Client: The target is NTF2- export protein 2, from Mortierellaceae.

Target sequence: MLKGNEDMIQWHYHTKEHEDPLSTKERADDPAKDDAKISEVYDAKTGYGLLNSDSLRAHVDISSKGADQFVELYYKLFDTQRGVLNRLYRDSSAILWNGNAYSGITPFSEFYNKLSSSEHIINSYDCHPLPTQSLDPNTPGSIIVNVSGTVKYSNETNPRLFSQSFVLSPDPTNGSFYVWSDCFRFV

Starting minibinder: EKKWDDMTEEEQADALMIHLRRLQVLQMQLDRLTRGLDDPNLSPAERARRKAAIQREKARITKLHFR

Predicted starting complex, target first:
């Protein structure tokens, strides 16, 4: 569903990406010269904007907001509503679970529905946006989410340490993200 | 719009994944504004205006929450 909220109206108007990006008349009067901080990383051709400190910091802050919510929901679903978990994946998802490959959500869900009930405790996670070389200026880049913690299965006495990496990517057919890649391993 | 706590788990899953995409679109738009500051031909007035817009959008994003 298209977001009808007005939260982004000011954003679009100020980008001016539809008007005249390079032919814009400059103002004659500017009282302040900016400190154009130059990033040690300069790759403006990635289309990602990670090359200056303000842009990089903004990406990390926004990605952290999403990562917090994703990690919380993912393991809550796995532990308490595992039948819902499949909605986060697609037939195109690539899954590795302790070295076992599953192509898409159908075979993966058949597998994980046979696991005993579980309790995940998250020790730490990190999130990093991935650069995009999108030809579509409105398609955002992916997010990598790396998680570590423990999982205890009800048929076992001791919890196991695990590491899990997700790549969350835009769904080309709708307005959502999905788990494009999932790599889980006991460590 | 339905509150997060009133959603079923199915609704929460779908809504979160839409929200993540919206956040990434905001990141991309913010990056575009910020990348525009790298243009050496940008007038001081336009640079100041873009910096103000960037700060305003960062403030809006920090107030954005899903719950």
């Amino acid at each position: 569903m298209l977001k009808g909220n007005e939260d982004m109206i000011q954003w679009h108007y100020h980008t001016k990406e539809h008007e005249d990006p390079l032919s814009t008349k400059e103002r004659a009067d500017d009282p302040a010269k900016d400190d154009a901080k130059i990033s040690e990383v300069y790759d403006a051709k990635t289309g990602y904007g990670l090359l200056n400190s303000d842009s990089l910091r903004a990406h990390v802050d926004i990605s952290s907001k999403g990562a917090d919510q994703f990690v919380e929901l993912y393991y809550k679903l796995f532990d308490t509503q595992r039948g819902v978990l499949n909605r986060l994946y697609r037939d195109s998802s690539a899954i590795l679970w302790n070295g076992n490959a599953y192509s898409g959500i159908t075979p993966f869900s058949e597998f994980y529905n046979k696991l005993s009930s579980s309790e995940h405790i998250i020790n730490s996670y990190d999130c990093h946006p991935l650069p995009t070389q999108s030809l579509d200026p409105n398609t955002p880049g992916s997010i990598i989410v790396n998680v570590s913690g423990t999982v205890k299965y009800s048929n076992e006495t001791n919890p196991r340490l695990f590491s899990q990496s997700f790549v969350l990517s835009p769904d080309p057919t709708n307005g959502s993200f999905y788990v494009w890649s999932d790599c889980f391993r006991f460590v | 719009e339905k509150k997060w706590d009133d959603m079923t788990e199915e609704e929460q899953a779908d809504a979160l994944m839409i929200h993540l995409r919206r956040l990434q679109v905001l990141q991309m738009q913010l990056d575009r504004l910020t990348r525009g500051l790298d243009d050496p031909n940008l007038s001081p007035a336009e640079r100041a205006r873009r910096k103000a817009a960037i700060q305003r959008e960062k403030a809006r994003i920090t107030k954005l929450h899903f719950r």

Consultant: Every structure and binding outcome here is computed, not measured.

Client: The first trial puts Gln24Lys+Met28Trp+Ala45Arg into the binder. Gln24 lies against the target's Pro140, Ile143 and Phe177, Met28 against its Pro137–Thr139 loop, and Ala45 has no steady partner.

Consultant: It is predicted to bind worse, so the start remains the reference, our best design so far. Lys24 keeps its neighbors and adds Gly141, while Trp28 moves to target Leu135–Pro137. A charge in a nonpolar pocket, or bulk against the loop, may be responsible.

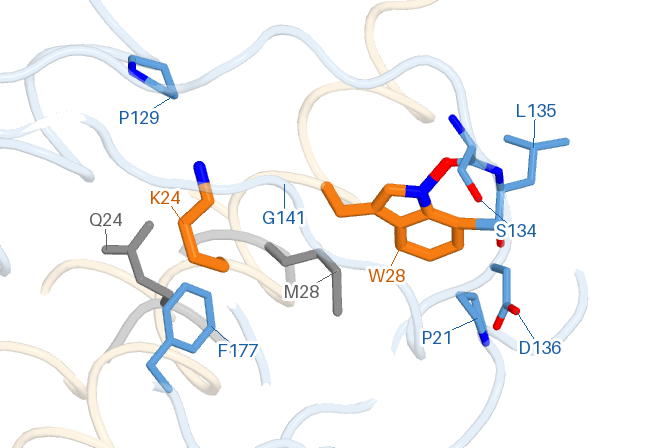
Gln24Lys and Met28Trp with target Leu135, Asp136, Gly141 and Phe177; old side chains are gray, new ones orange and target residues blue. These views use one predicted model apiece and draw its polar contacts as dashes; some don't hold up in repeat predictions, and the text doesn't count them.

Client: What about Arg22Phe+Leu23Asp+Leu30Val? Leu23 touches target Ile62, Leu30 touches target Ala58, and Arg22 is free of the target.

Consultant: Predicted binding is far worse, and no reliable placement emerges. Aspartate, charged and poor at forming helices, may be unwelcome beside Ile62, but there are no contacts to judge by.

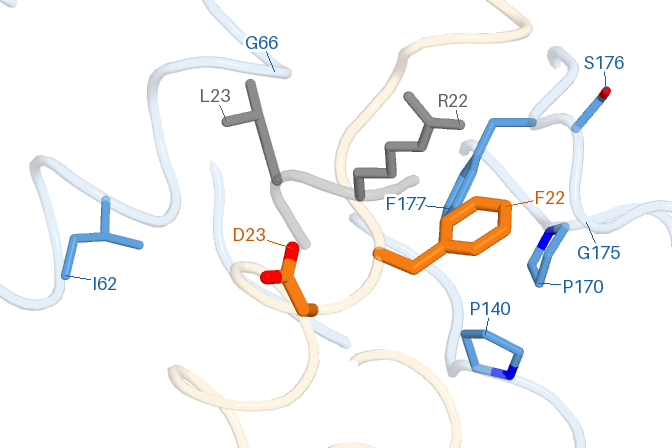
Arg22Phe and Leu23Asp with target Ile62, Gly66, Pro140 and Phe177.

Client: Next is Asp14Glu+Glu46Pro+Glu57Leu. Only Asp14 meets the target, through a salt bridge to Arg87.

Consultant: This variant is predicted to bind far worse, with its position left uncertain. Glu14 preserves the charge, so I suspect Pro46, which could disrupt the binder's second helix.

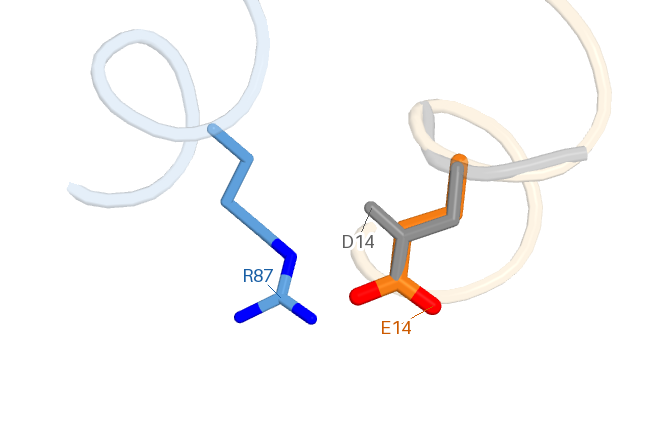
Asp14Glu with target Arg87, the variant laid onto the earlier pose.

Client: And Asp14Ser+Met28Phe+Arg47Asn? That changes the binder's partners for Arg87 and the Pro137 loop, plus a residue outside the interface.

Consultant: It is predicted to bind worse, in a different pose. Ser14 offers only a hydrogen bond to Arg87, and Phe28 touches only Pro137. Losing the charge pair could matter, and both aromatics at 28 appear in poorer designs.

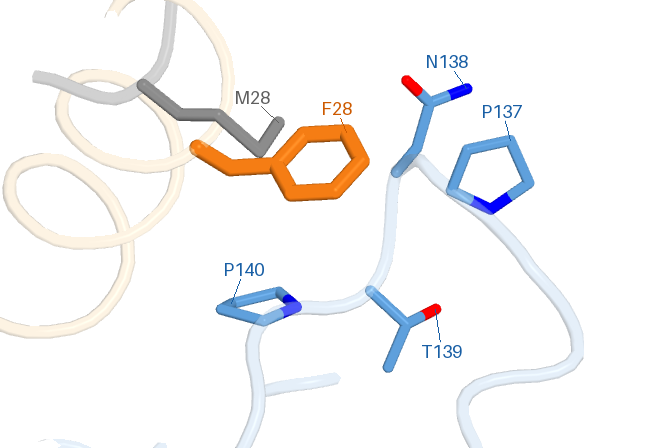
Met28Phe with target Pro137, Asn138, Thr139 and Pro140.

Client: Take Glu9Lys+Arg35Tyr+Ala48Ile. Glu9 rests on target Leu77, Gln81 and Val84, Arg35 grazes target Ala44, and Ala48 makes no lasting contact.

Consultant: Predicted binding is about the same, so the reference stays. Lys9 keeps all three partners despite the reversed charge, suggesting that packing matters more than charge there. The other two sit clear of the target.

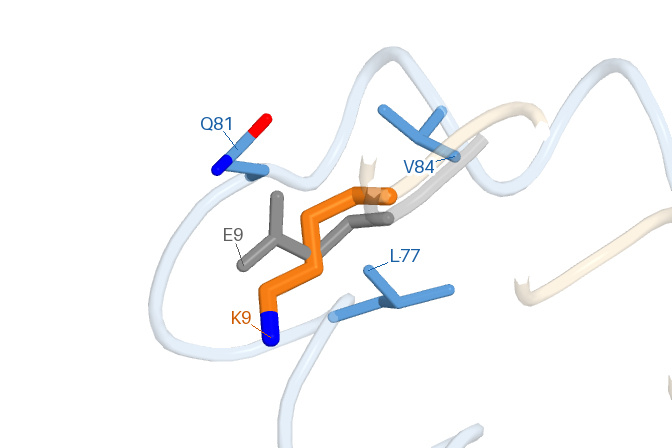
Glu9Lys with target Leu77, Gln81 and Val84, the old binder laid onto the new pose.

Client: How does Glu9Leu+Ala45Glu+Leu64Ala fare? Besides Glu9's patch, it involves Leu64's backbone hydrogen bond to target Lys65.

Consultant: Predicted binding hardly changes, and nothing is kept. Leu9 meets target Lys76, Leu77 and Gln81, while Ala64 loses the hydrogen bond. Gains and losses may cancel.

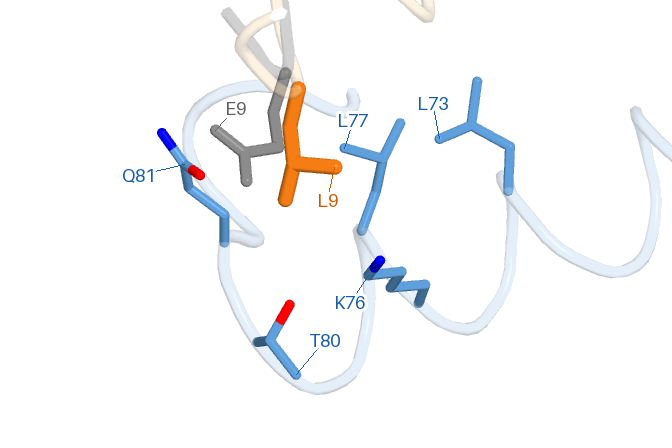
Glu9Leu with target Lys76, Leu77 and Gln81, the old binder laid onto the new pose.

Client: Now Arg21Tyr+Leu30Val+Glu57Asn. Arg21 lies on target Pro140 and Gly175–Phe177, hydrogen-bonding to the backbone of Asp171 and Asn174. Leu30 touches Ala58, and Glu57 has no partner.

Consultant: This is predicted to bind better and becomes the reference. Tyr21 gives up the hydrogen bonds but adds target Pro170 and Pro172. Aromatic rings pack well against prolines, and Val30 and Asn57 make no steady contact, so tyrosine is the likeliest contributor, though it is not isolated.

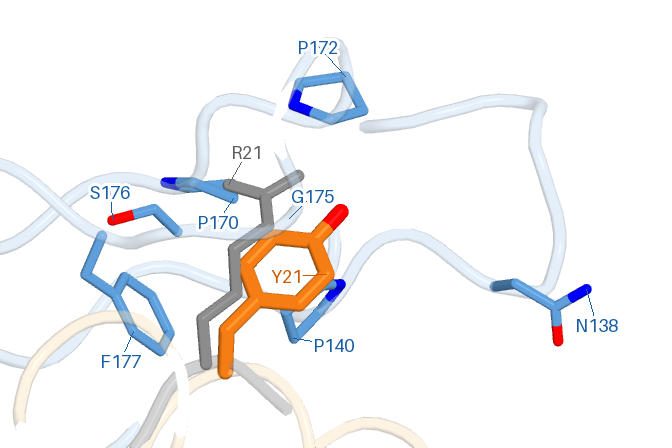
Arg21Tyr with target Pro140, Pro170, Pro172 and Phe177, the old binder laid onto the new pose.

Client: What of Ala13Leu+Leu16Ala+Met17Ile? Ala13 brushes the target's Leu73, Leu77 and Leu88. Leu16 covers its Gln69, Phe70 and Leu73. Met17 reaches its Phe70, Leu88, Phe177 and Tyr178, with a backbone hydrogen bond to Phe177.

Consultant: The combination is predicted to bind worse. Leu13 settles against Leu77 and Leu88, but Ala16 retains only Gln69, and Ile17 only Leu88. The shorter side chains probably leave this hydrophobic surface underfilled.

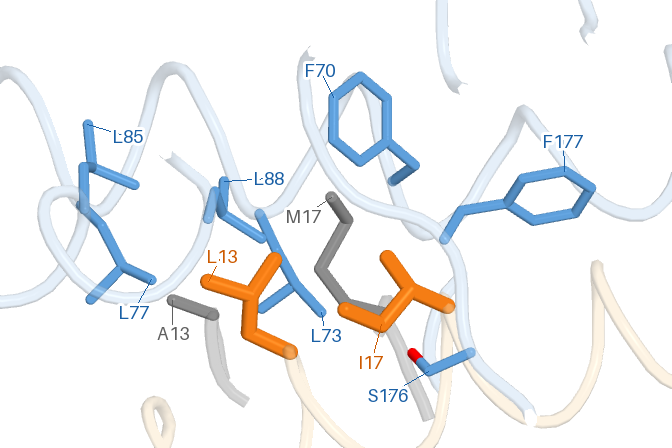
Met17Ile and Ala13Leu with target Phe70, Leu77, Leu88 and Phe177.

Client: Then Glu9Leu+Leu23Ala+Lys63Arg? Glu9 still sits on target Leu77, Gln81 and Val84, Leu23 now only skims Ile62, and Lys63 is unengaged.

Consultant: The model has it binding better, making it the new reference. Leu9 lies along target Lys76, Leu77 and Gln81, Ala23 still skims Ile62, and Arg63 stays unengaged. Binder Glu10 gains a salt bridge to target Arg87. Leu9 also appeared in a neutral trial, so the benefit may depend on its companions or the shifted pose.

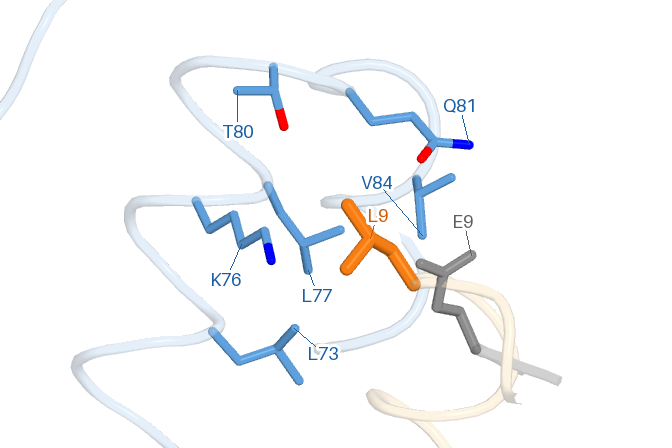
Glu9Leu with target Lys76, Leu77, Gln81 and Val84.

Client: Consider Leu33Tyr+Arg49Met+Phe66Met. Of these, only Phe66 touches the target, at Gln69.

Consultant: It is expected to bind about as well, and the reference holds. Met66 lets go of Gln69, and Tyr33 just grazes target Ile38. These positions seem peripheral.

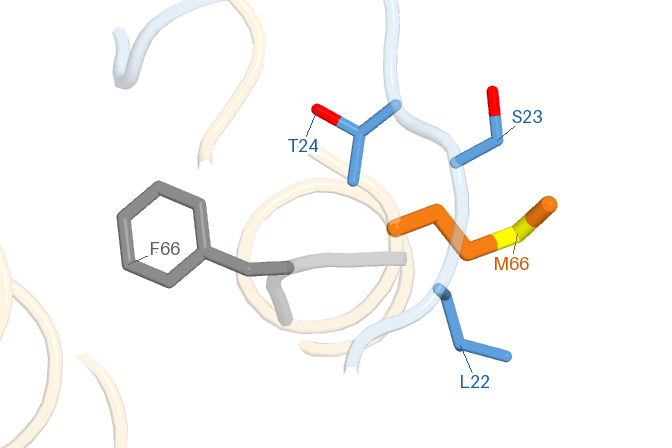
Phe66Met with target Leu22, Ser23 and Thr24, the old binder laid onto the new pose.

Client: And Glu10Asp+Leu16Ile+Met17Arg? Glu10 contacts target Val84 and Arg87, Leu16 contacts Gln69 and Phe70, and Met17 sits among Phe70, Leu88, Phe177 and Tyr178.

Consultant: Far worse binding is predicted. Asp10 keeps the salt bridge and Ile16 keeps its partners, but Arg17 hardly reaches target Gly175–Phe177 and loses the backbone hydrogen bond. That hydrophobic pocket probably cannot accommodate a charge.

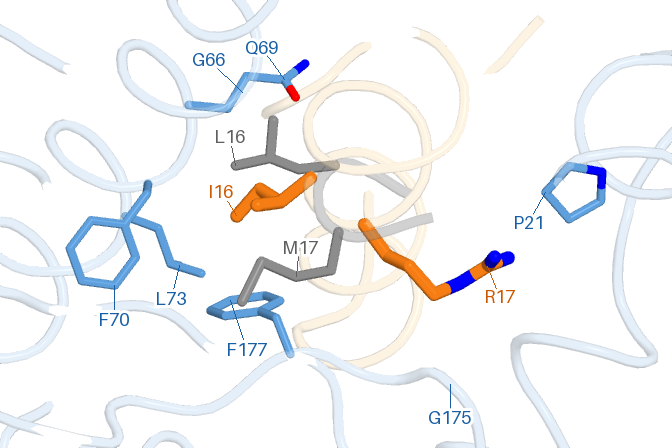
Met17Arg and Leu16Ile with target Gln69, Phe70 and Phe177, the old binder laid onto the new pose.

Client: What happens with Leu9Ala+Leu20Pro+Ala45Trp? Leu9 has its Leu77 patch, Leu20 nestles among target Ile62, Gly66, Ile143 and Phe177, and Ala45 is off the interface.

Consultant: The binder adopts another pose and is predicted to bind far worse. Ala9 touches only target Val84, and Pro20 only Gln69. Proline likely both empties the pocket and distorts the main binding helix.

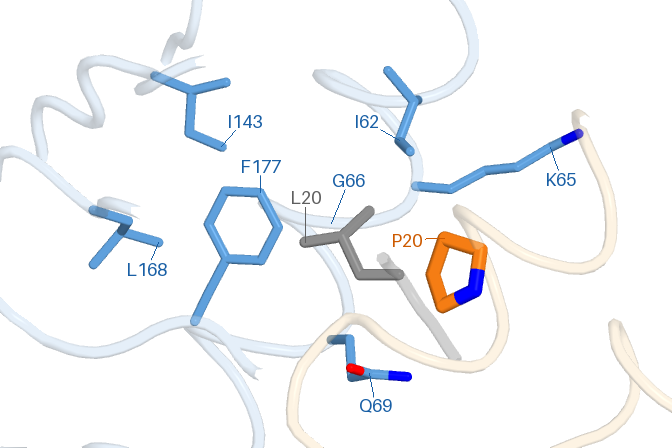
Leu20Pro with target Ile62, Gly66, Gln69, Ile143 and Phe177.

Client: Next, Gln24Val+Gln27Asp+Arg50Leu. Gln24 hydrogen-bonds to target His59 and Ser63 and touches Ile62, Pro140 and Phe177. Gln27 lies on target Ala58, His59 and Ile62, while Arg50 has no partner.

Consultant: Predicted binding stays roughly level, so these are not kept. Val24 retains only Pro140, but Asp27 hydrogen-bonds to His59, and Leu50 finds target Tyr42. These gains may offset the losses, or glutamine's bonds at 24 may be worth little.

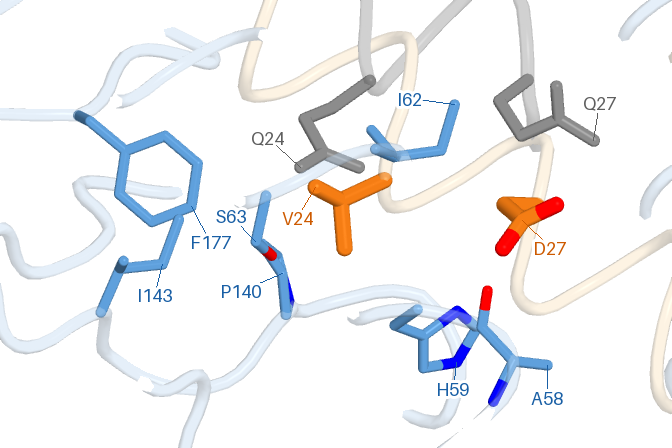
Gln24Val and Gln27Asp with target His59, Ile62, Ser63 and Pro140.

Client: How about Ala13Lys+Tyr21Asn+His65Asp? Ala13 brushes the target's leucines, Tyr21 spans its Pro140, Pro170–Pro172 and Gly175–Phe177, and His65 leans on its Lys65.

Consultant: This one is predicted to bind far worse. Asn21 loses Pro170–Pro172, Lys13 brings a charge against Leu77 and Leu88, and Asp65 disengages. That fits a need for a large side chain at 21, though all three could contribute.

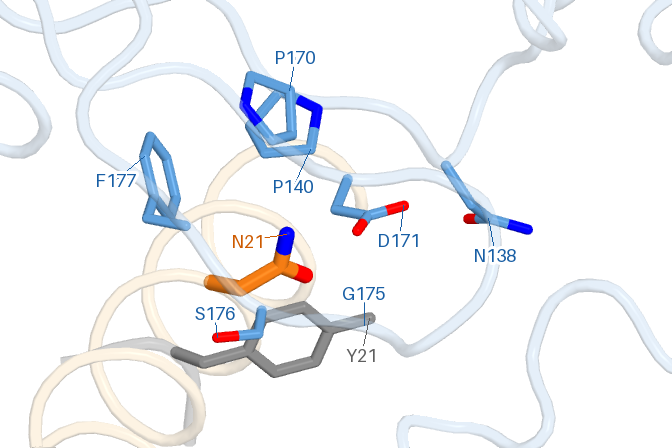
Tyr21Asn with target Pro140, Pro170, Asp171 and Phe177.

Client: And Leu16Asp+Gln29Glu+Arg50Ala? Leu16 rests on target Gln69 and Phe70, Gln29 grazes target Asn138, and Arg50 is unpaired.

Consultant: The prediction is worse binding. Asp16 hydrogen-bonds to Gln69 and the Phe70 backbone and touches Leu73, but binder Met17 loses target Leu88. Glu29 and Ala50 have no steady partners. The new bonds probably fail to repay burying a charge.

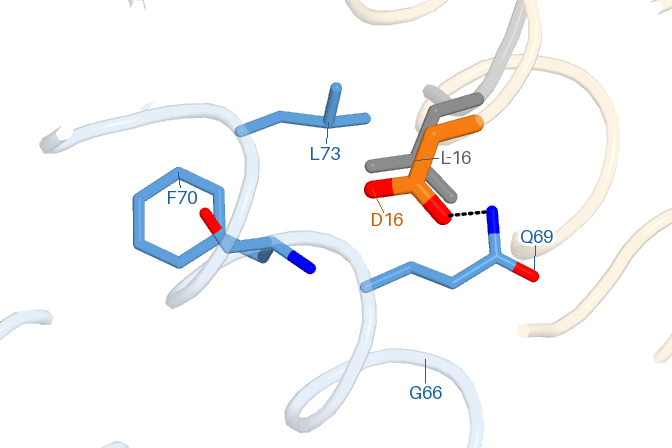
Leu16Asp with target Gln69, Phe70 and Leu73.

Client: What about Ala23Gln+Gln24Phe+Arg60Met? Ala23 skims target Ile62, Gln24 bonds to His59 and Ser63 beside Pro140 and Phe177, and Arg60 grazes target Glu17.

Consultant: It is predicted to bind better and takes over as the reference. Phe24 fits among target His59, Ile62, Ser63, Pro140, Ile143 and Phe177, Gln23 rests on Ile62, and Met60 is free. The ring plausibly fills a largely nonpolar pocket better than lysine, valine or glutamine, although Gln23 may help too.

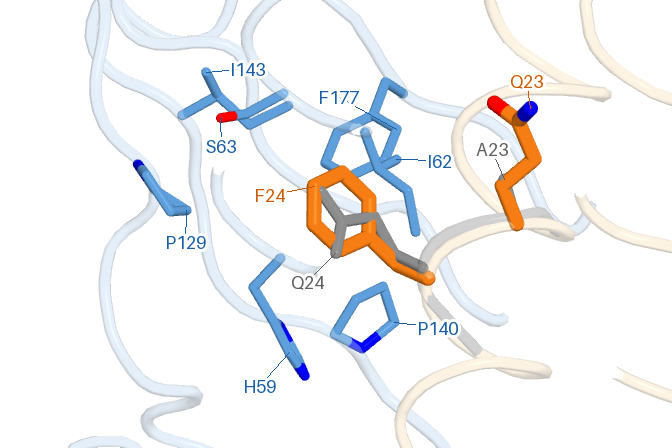
Gln24Phe and Ala23Gln with target His59, Ile62, Pro140, Ile143 and Phe177.

Client: Which design is best overall?

Consultant: That one, which is predicted to bind far better than the start, with a confidently modelled interface. It carries Glu9Leu+Arg21Tyr+Leu23Gln+Gln24Phe+Leu30Val+Glu57Asn+Arg60Met+Lys63Arg.

Final sequence: EKKWDDMTLEEQADALMIHLYRQFVLQMQVDRLTRGLDDPNLSPAERARRKAAIQRNKAMITRLHFR

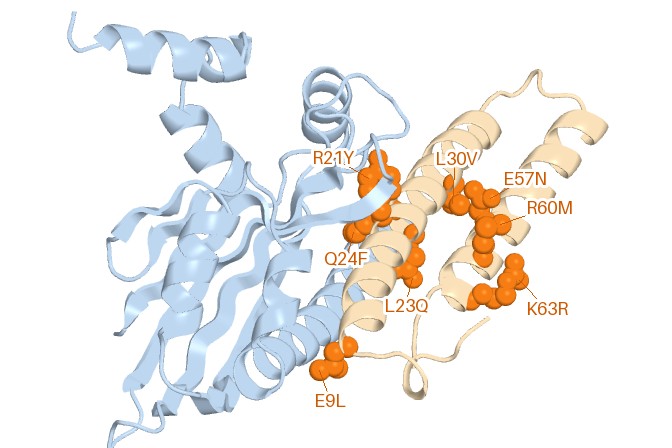
The final complex, with the target pale blue, the binder pale orange and side chains that differ from the start as orange spheres.

Client: So what does this target want from a binder?

Consultant: The predictions favor an unbroken helix with a hydrophobic center: Leu16 and Met17 against target Phe70, and Leu20, Tyr21 and Phe24 around target Phe177. Aromatics suit 21, beside the target's prolines, and 24, between its Ile62 and Pro140. Polar residues suit the flanks, with binder Glu10 and Asp14 pairing with target Arg87, and binder Asp31 bonding to target Ser55 and His59. Binder positions 9 and 66 look tolerant.

Since swaps always come in groups, the cautions are inferences: avoid prolines within either helix, charges at binder positions 13, 16, 17, 23 and 24, smaller side chains at 16, 17 and 21, and aromatics in place of Met28.